Mutational analysis of a minibinder against a PaaI family thioesterase

The target was a PaaI family thioesterase from Acidocella sp.

Target sequence: MNEADFAALRGAILALPYVRMLGFDITREDGDLRGQLPFAERLIGNPLVPALHGGVVAALLHFTAAAQVMREARMARLPRVFTCTIEYLASPDLRDSYASASIVTRTRRFANVRVSAWQPHSGKTIAAATMQFLTGQMD

Starting binder sequence: MTAKEKMEKAVDAFKEEFPDPDGIDIEVEDFGDDAVRLTTRFNGEEDEEDIDEFQELLLKLLLYLIQ

Predicted complex (target, then binder):
């Protein structure tokens, strides 16, 4: 993926106000895409529990997976999801989080994606998901 | 309160505010050790309008889980 194509992909995702509100970003690491969710206090779910909100973890997984589909299917716009199964595996500490995704299988119309999120400071995998996106036209 | 019970409570609150029995299917499961699985599935007609409505409902659900 060249610089112009990456910039366009990133720009399409960051065009969403929700994505900017989260502070989510996409980078290239080792020739692949990586989602980033820097910690900010607005990402805390319950102020009595020192953990990130489950919804922001789901968003990290979702947009990282969507970015991977956009790259692999050469899509200019965010793909639509029709199935999302998230496993919340460990409590997310108040720290930076990252995610990476891989395409499990792809047809002309669909992509099945596996995505996982982790926090480097503890080595924890905090959540993982399997998602199915539309990549082609519905009949 | 368990992780499953917290998730179920959030899902129930979401369904009460945004009723859509035909377009979205939400399942909550535990699998031990406070791990929770949340499945959200499009359950409407396979056309552009229904799929676009599902995207909006999914974003609203994510906002509910932020609370």
């Amino acid at each position: 993926m060249n610089e112009a194509d990456f910039a366009a992909l990133r720009g399409a995702i960051l065009a969403l106000p929700y994505v900017r509100m989260l502070g989510f970003d996409i980078t290239r690491e080792d020739g692949d895409l990586r989602g980033q969710l820097p910690f900010a206090e607005r990402l805390i779910g319950n102020p009595l529990v020192p953990a990130l909100h489950g919804g922001v973890v789901a968003a990290l997984l979702h947009f990282t997976a969507a970015a991977q589909v956009m790259r692999e299917a050469r899509m200019a716009r965010l793909p639509r999801v029709f199935t999302c199964t998230i496993e919340y595996l460990a409590s997310p500490d108040l720290r930076d989080s990252y995610a990476s995704a891989s395409i499990v299988t792809r047809t002309r119309r669909f992509a099945n994606v596996r995505v996982s999120a982790w926090q480097p400071h503890s080595g924890k995998t905090i959540a993982a998901a399997t998602m199915q996106f539309l990549t082609g036209q519905m009949d | 309160m368990t992780a499953k019970e917290k998730m179920e409570k959030a899902v129930d609150a979401f369904k009460e505010e945004f009723p859509d029995p035909d377009g979205i299917d939400i399942e909550v499961e535990d699998f031990g050790d406070d791990a929770v699985r949340l499945t959200t599935r499009f359950n409407g007609e396979e056309d552009e309008e229904d799929i676009d409505e599902f995207q909006e409902l999914l974003l609203k659900l994510l906002l509910y889980l932020i609370q």

All structures and binding outcomes described here were computed, and none was confirmed by experiment.

In round 1, the L62M variant was compared with the starting design, the initial reference, and was predicted to be beneficial. In the binder's second helix, L62 had rested on target A58, whereas M62 reached target A59 and H62. The longer, more flexible methionine probably fitted this helical surface better. The variant became the reference.

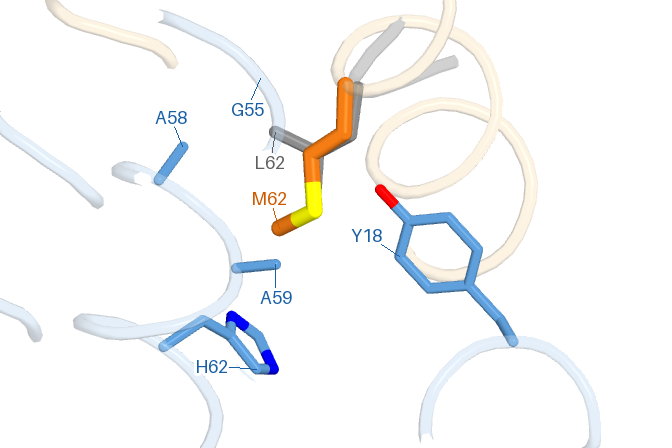
L62M near target Y18, G55, A58, A59 and H62, with the old side chain in gray, the new one in orange and target residues in blue. Dashes in these pictures mark polar contacts in a single prediction; a bond that most other predictions lack is treated as absent in the text.

In round 2, the effect of F31I on predicted affinity was favorable. On the binder's first strand, F31 had contacted target E87 and L89, and I31 kept only E87. Meanwhile, binder A35 and L38 gained contacts with target L89 and Y88, respectively, suggesting that removing the ring let the second strand settle closer. F31I was carried forward.

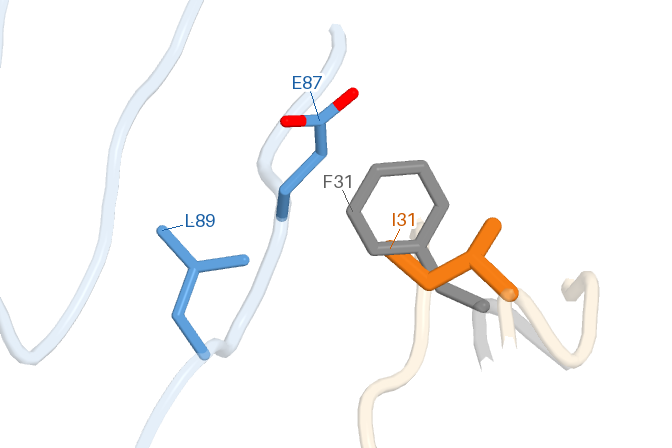
F31I beside target E87 and L89.

In round 3, the modelled interface of V36M+T39F+F42W+Q55W was far worse than that of the reference. On the binder's second strand, M36 and W42 preserved their backbone hydrogen bonds, but F39 traded a hydrogen bond to target T85 for packing against T83. In the second helix, Q55 had touched target R80 and bonded to the V81 backbone; W55 instead bonded to the target P79 backbone and lay among L16, H62, F63, A66, L78 and F133. The binder shifted, perhaps to accommodate the added bulk, although no single mutation could be blamed. None was kept.

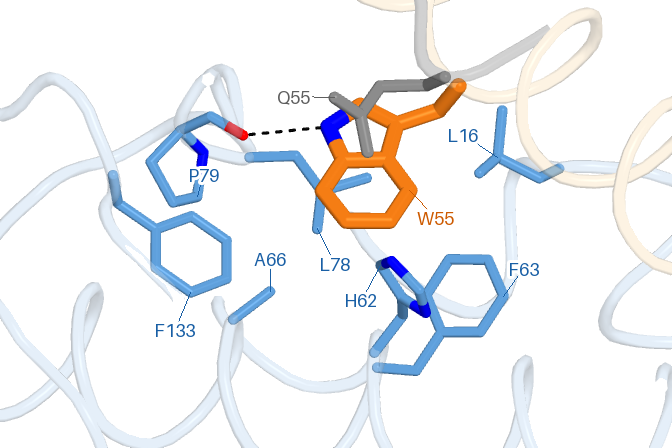
Q55W among target L16, H62, F63, A66, L78, P79 and F133, with the old binder superimposed on the new pose.

Round 4 modified the binder through L38Y+L63V, and its predicted affinity fell sharply. On the second strand, Y38 retained leucine's backbone hydrogen bond to target I86 and its contact with Y88, and added packing against I86. In the second helix, V63 met target Y18 as L63 had. These contacts did not explain the decline, and the reference stood.

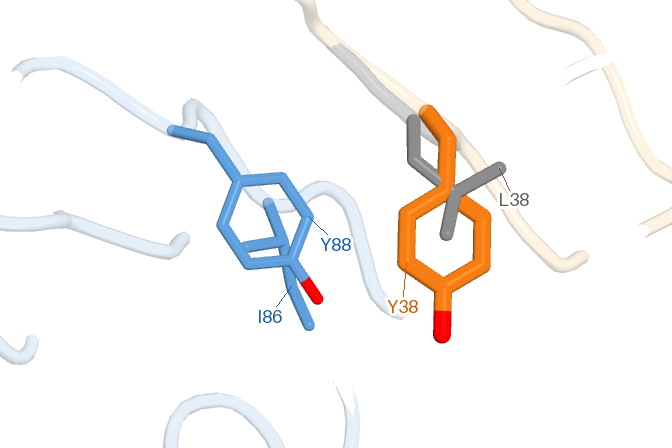
L38Y beside target I86 and Y88.

In round 5, a binder carrying I31L was expected to have about the same affinity as the reference. Both first-strand side chains lay against target E87, although the contacts gained by binder A35 and L38 in round 2 disappeared. That earlier improvement may therefore have owed more to replacing the ring with a smaller aliphatic group than to those contacts. I31 was retained.

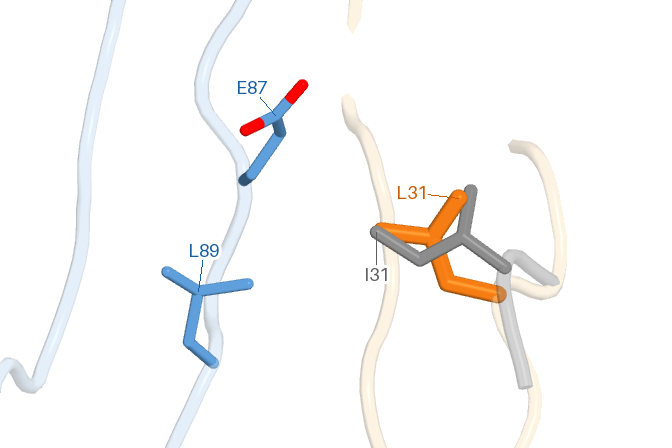
I31L beside target E87 and L89.

In round 6, F42L lowered predicted binding. This second-strand position kept its backbone hydrogen bond with target F82 but no longer packed against it. Leucine presumably could not replace the contact between two aromatic side chains, and the mutation was dropped.

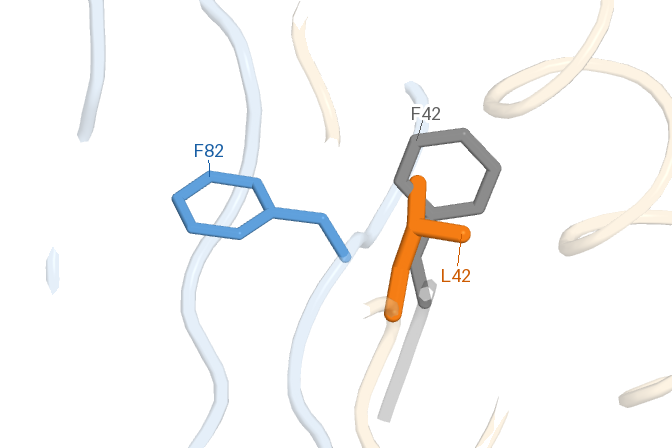
F42L next to target F82.

In round 7, the R41D variant was evaluated and predicted to be detrimental. R41, on the binder's second strand, had only grazed target F82 and T83, while D41 packed against T83 and hydrogen-bonded to it. Aspartate's low strand propensity or the charge reversal may have outweighed the new bond. R41 stayed.

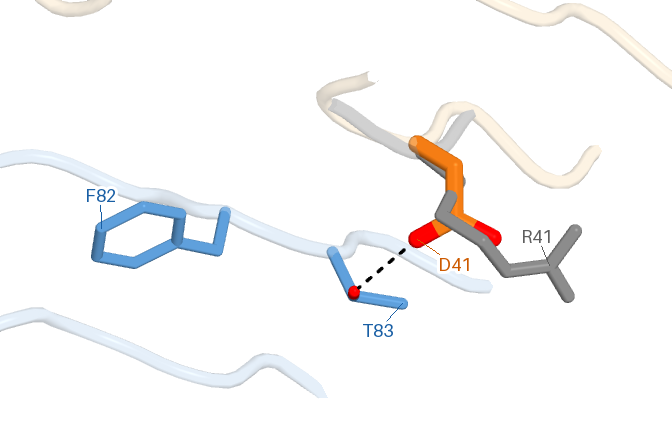
R41D next to target F82 and T83.

In round 8, the effect of L38Y alone on computed affinity was strongly detrimental, so this mutation could account for the result of round 4. Y38 again bonded to and packed against target I86, this time losing leucine's contact with target Y88. Because tyrosine fared badly with or without that contact, its bulk or hydroxyl group was the likelier problem at this strand position. It was discarded.

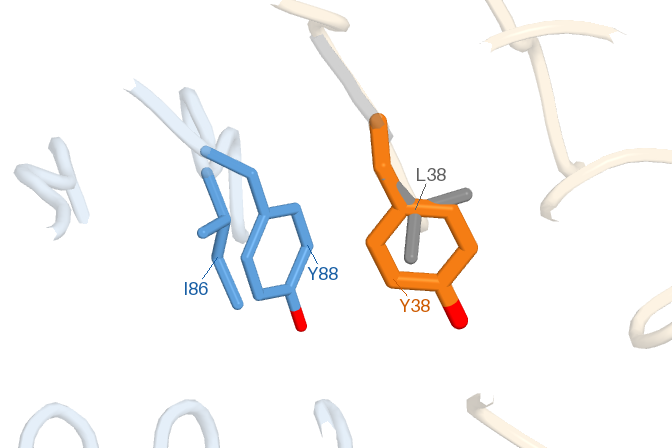
L38Y as a single mutation, with target I86 and Y88.

In round 9, the predicted interface of V36Q was worse than that of the reference. Both residues made the same backbone hydrogen bond from the second strand to target Y88, so the contacts gave no explanation. Hydrophobic, β-branched valine may support the strand better than glutamine, and it was retained.

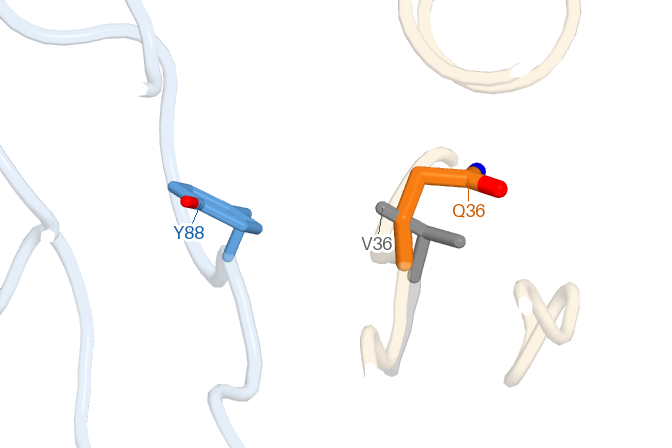
V36Q next to target Y88.

Round 10 altered the binder's second helix through I51L+L63K, and predicted affinity rose. L51 kept isoleucine's contacts with target R80 and M138 but not L134. Position 63 gave up packing against target Y18 and formed a hydrogen bond from its backbone to target H53, while binder Q67 gained contact with target G54. The end of the helix may have seated better, but neither mutation was tested alone. Both entered the reference.

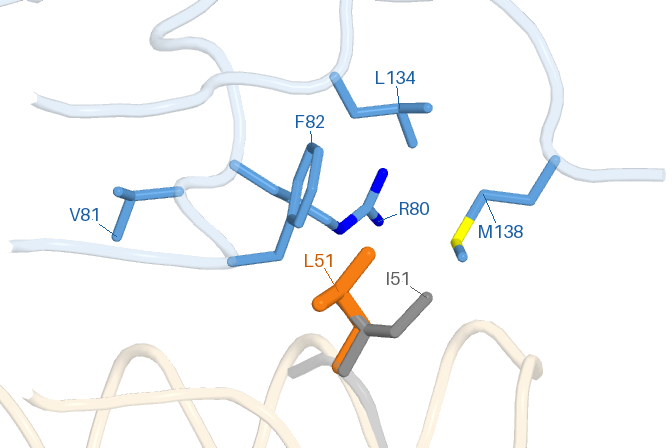
I51L among target R80, V81, F82, L134 and M138.

In round 11, a binder carrying A3N+E46M+Q55N+L59I was expected to gain affinity. Position 3, in the first helix, had no stable target contact before or after. Loop residue E46 had rested on target M138, whereas M46 only brushed target F110. In the second helix, the shorter N55 preserved the contact with target R80 and the hydrogen bond to the V81 backbone, and I59 still met target Y18. Binder L51 and L58 gained packing against target F82 and V81, respectively, hinting at a closer helix fit, although binder V36 lost its packing against target Y88. The mutations were carried forward together, their separate contributions unresolved.

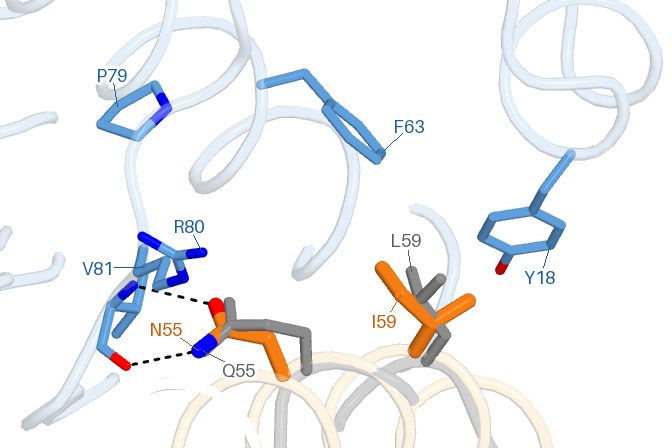
Q55N+L59I with target Y18, F63, P79, R80 and V81.

In round 12, A35K+I66A kept predicted binding roughly steady. K35, on the second strand, lay against target L89 as alanine had. In the binder's terminal loop, I66 had skimmed target G54, and A66 was similarly marginal near target G45, H53 and G55, so there was apparently little to lose. Neither mutation was adopted.

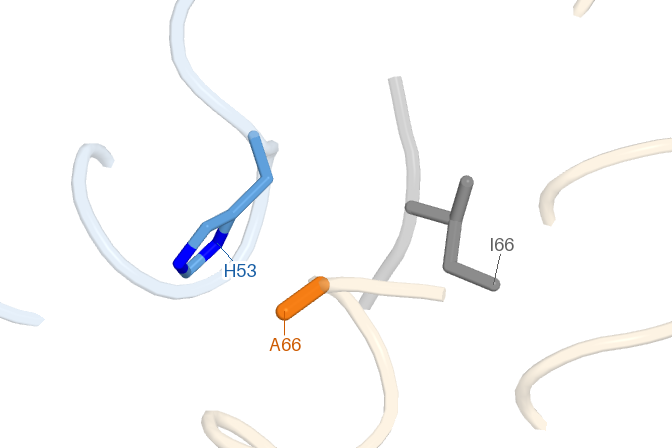
I66A near target H53, with the old binder superimposed on the new pose.

In round 13, the E48D+L58E variant was assessed and predicted to be inconsequential. In the second helix, the shorter D48 maintained the salt bridge to target R80, suggesting that charge mattered more than reach. L58 had packed against target V81, whereas E58 made only glancing contact with V81 and C84. The reference was unchanged.

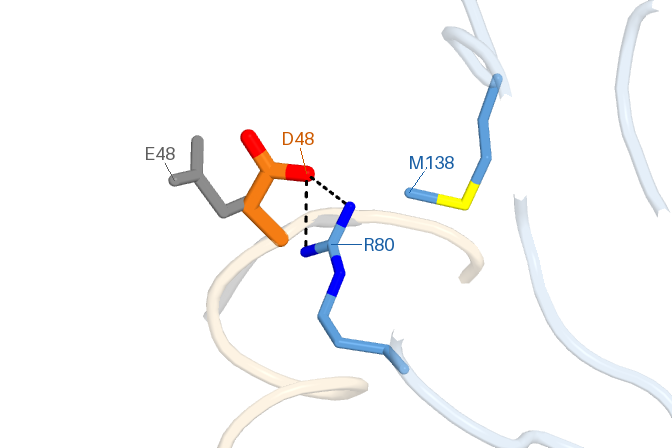
E48D near target R80 and M138.

In round 14, the expected effect of A35K alone on affinity was negligible. The strand's contact with target L89 persisted, probably because the base of the lysine side chain could stand in for alanine's methyl group. A35 was kept.

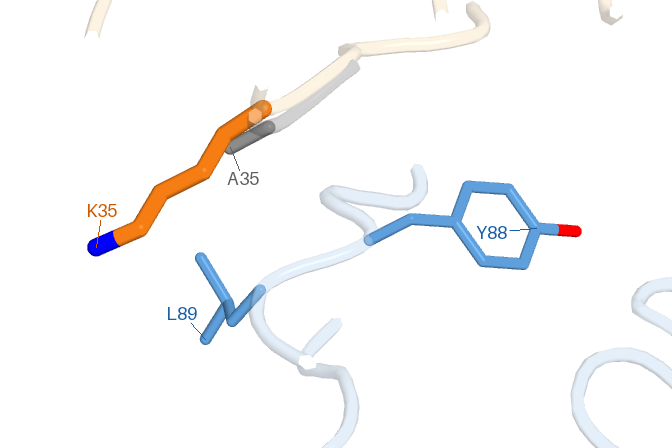
A35K beside target Y88 and L89.

In round 15, the modelled interface of K4F was about equal to that of the reference. Neither residue at this first-helix position touched the target consistently, which likely explained the indifference. The mutation was not adopted.

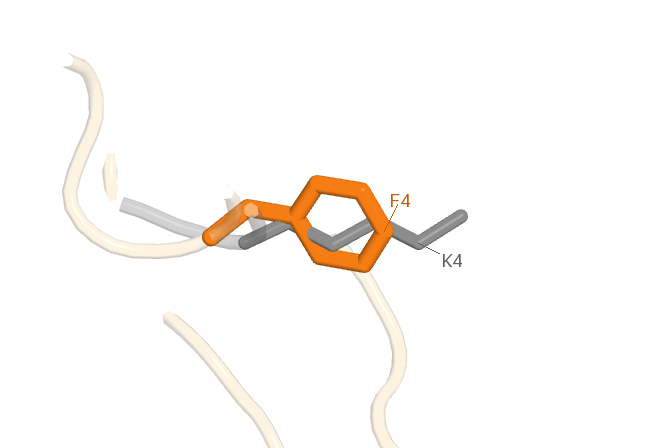
K4F, with no target residue near enough to be shown.

Round 16 modified the binder through L51F, and its predicted affinity fell. From the second helix, L51 had contacted target R80, F82 and L134, and F51 added V81 and M138. The ring may have crowded a site better suited to an aliphatic side chain, so broader contact did not mean a better fit. L51 remained.

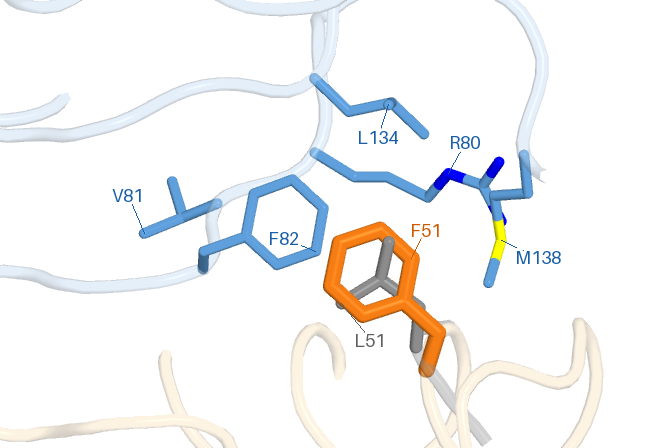
L51F among target R80, V81, F82, L134 and M138.

In round 17, a binder carrying L58E alone was expected to hold its affinity. As in round 13, this helix position exchanged packing against target V81 for a faint touch on V81 and C84, implying that the leucine contact contributed little. The reference was retained.

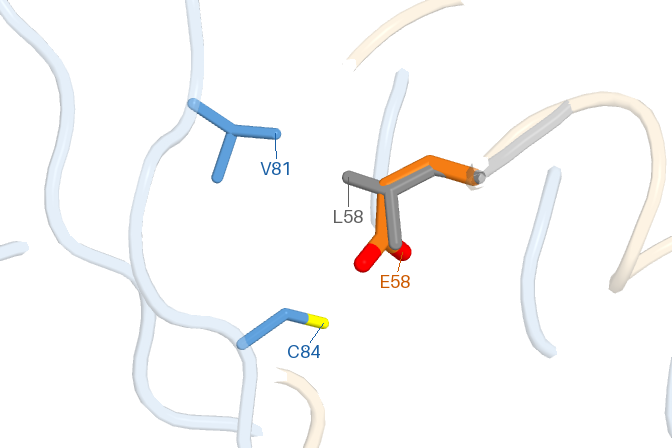
L58E near target V81 and C84.

The best design was the reference established in round 11, which carried A3N+F31I+E46M+I51L+Q55N+L59I+L62M+L63K. Its interface was modelled with confidence and predicted to be far better than that of the starting design.

Final binder sequence: MTNKEKMEKAVDAFKEEFPDPDGIDIEVEDIGDDAVRLTTRFNGEMDEEDLDEFNELLIKLMKYLIQ

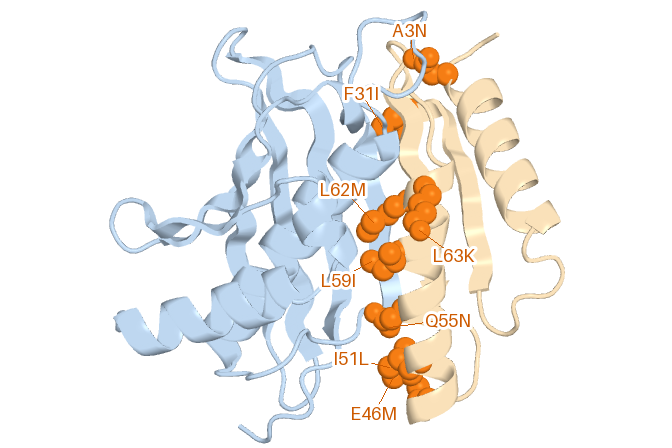
The final complex, with the target in pale blue, the binder in pale orange and side chains that differ from the start as orange spheres.

Overall, the predictions favored a binder strand paired through the backbones of V36, L38, T40 and F42 with target Y88, I86, C84 and F82. Aliphatic side chains suited binder positions 36 and 38, phenylalanine suited 42, and isoleucine or leucine suited 31 on the first strand. Binder R37 added a salt bridge to target E87, and binder T39 a hydrogen bond to target T85. The favored helix offered acidic residues at 48 and 52 to target R80, L51 and F54 to the hydrophobic surface around target F82, and an amide at 55 to the target V81 backbone. Farther along, binder I59 met target Y18, binder M62 lay against target A59 and H62, and the backbone of binder L65 bonded to target H53. Binder positions 4, 35 and 58 tolerated the substitutions tried. The predictions disfavored Q36, D41, L42 and F51 in the binder and, most strongly, Y38 and the combined enlargement of positions 36, 39, 42 and 55.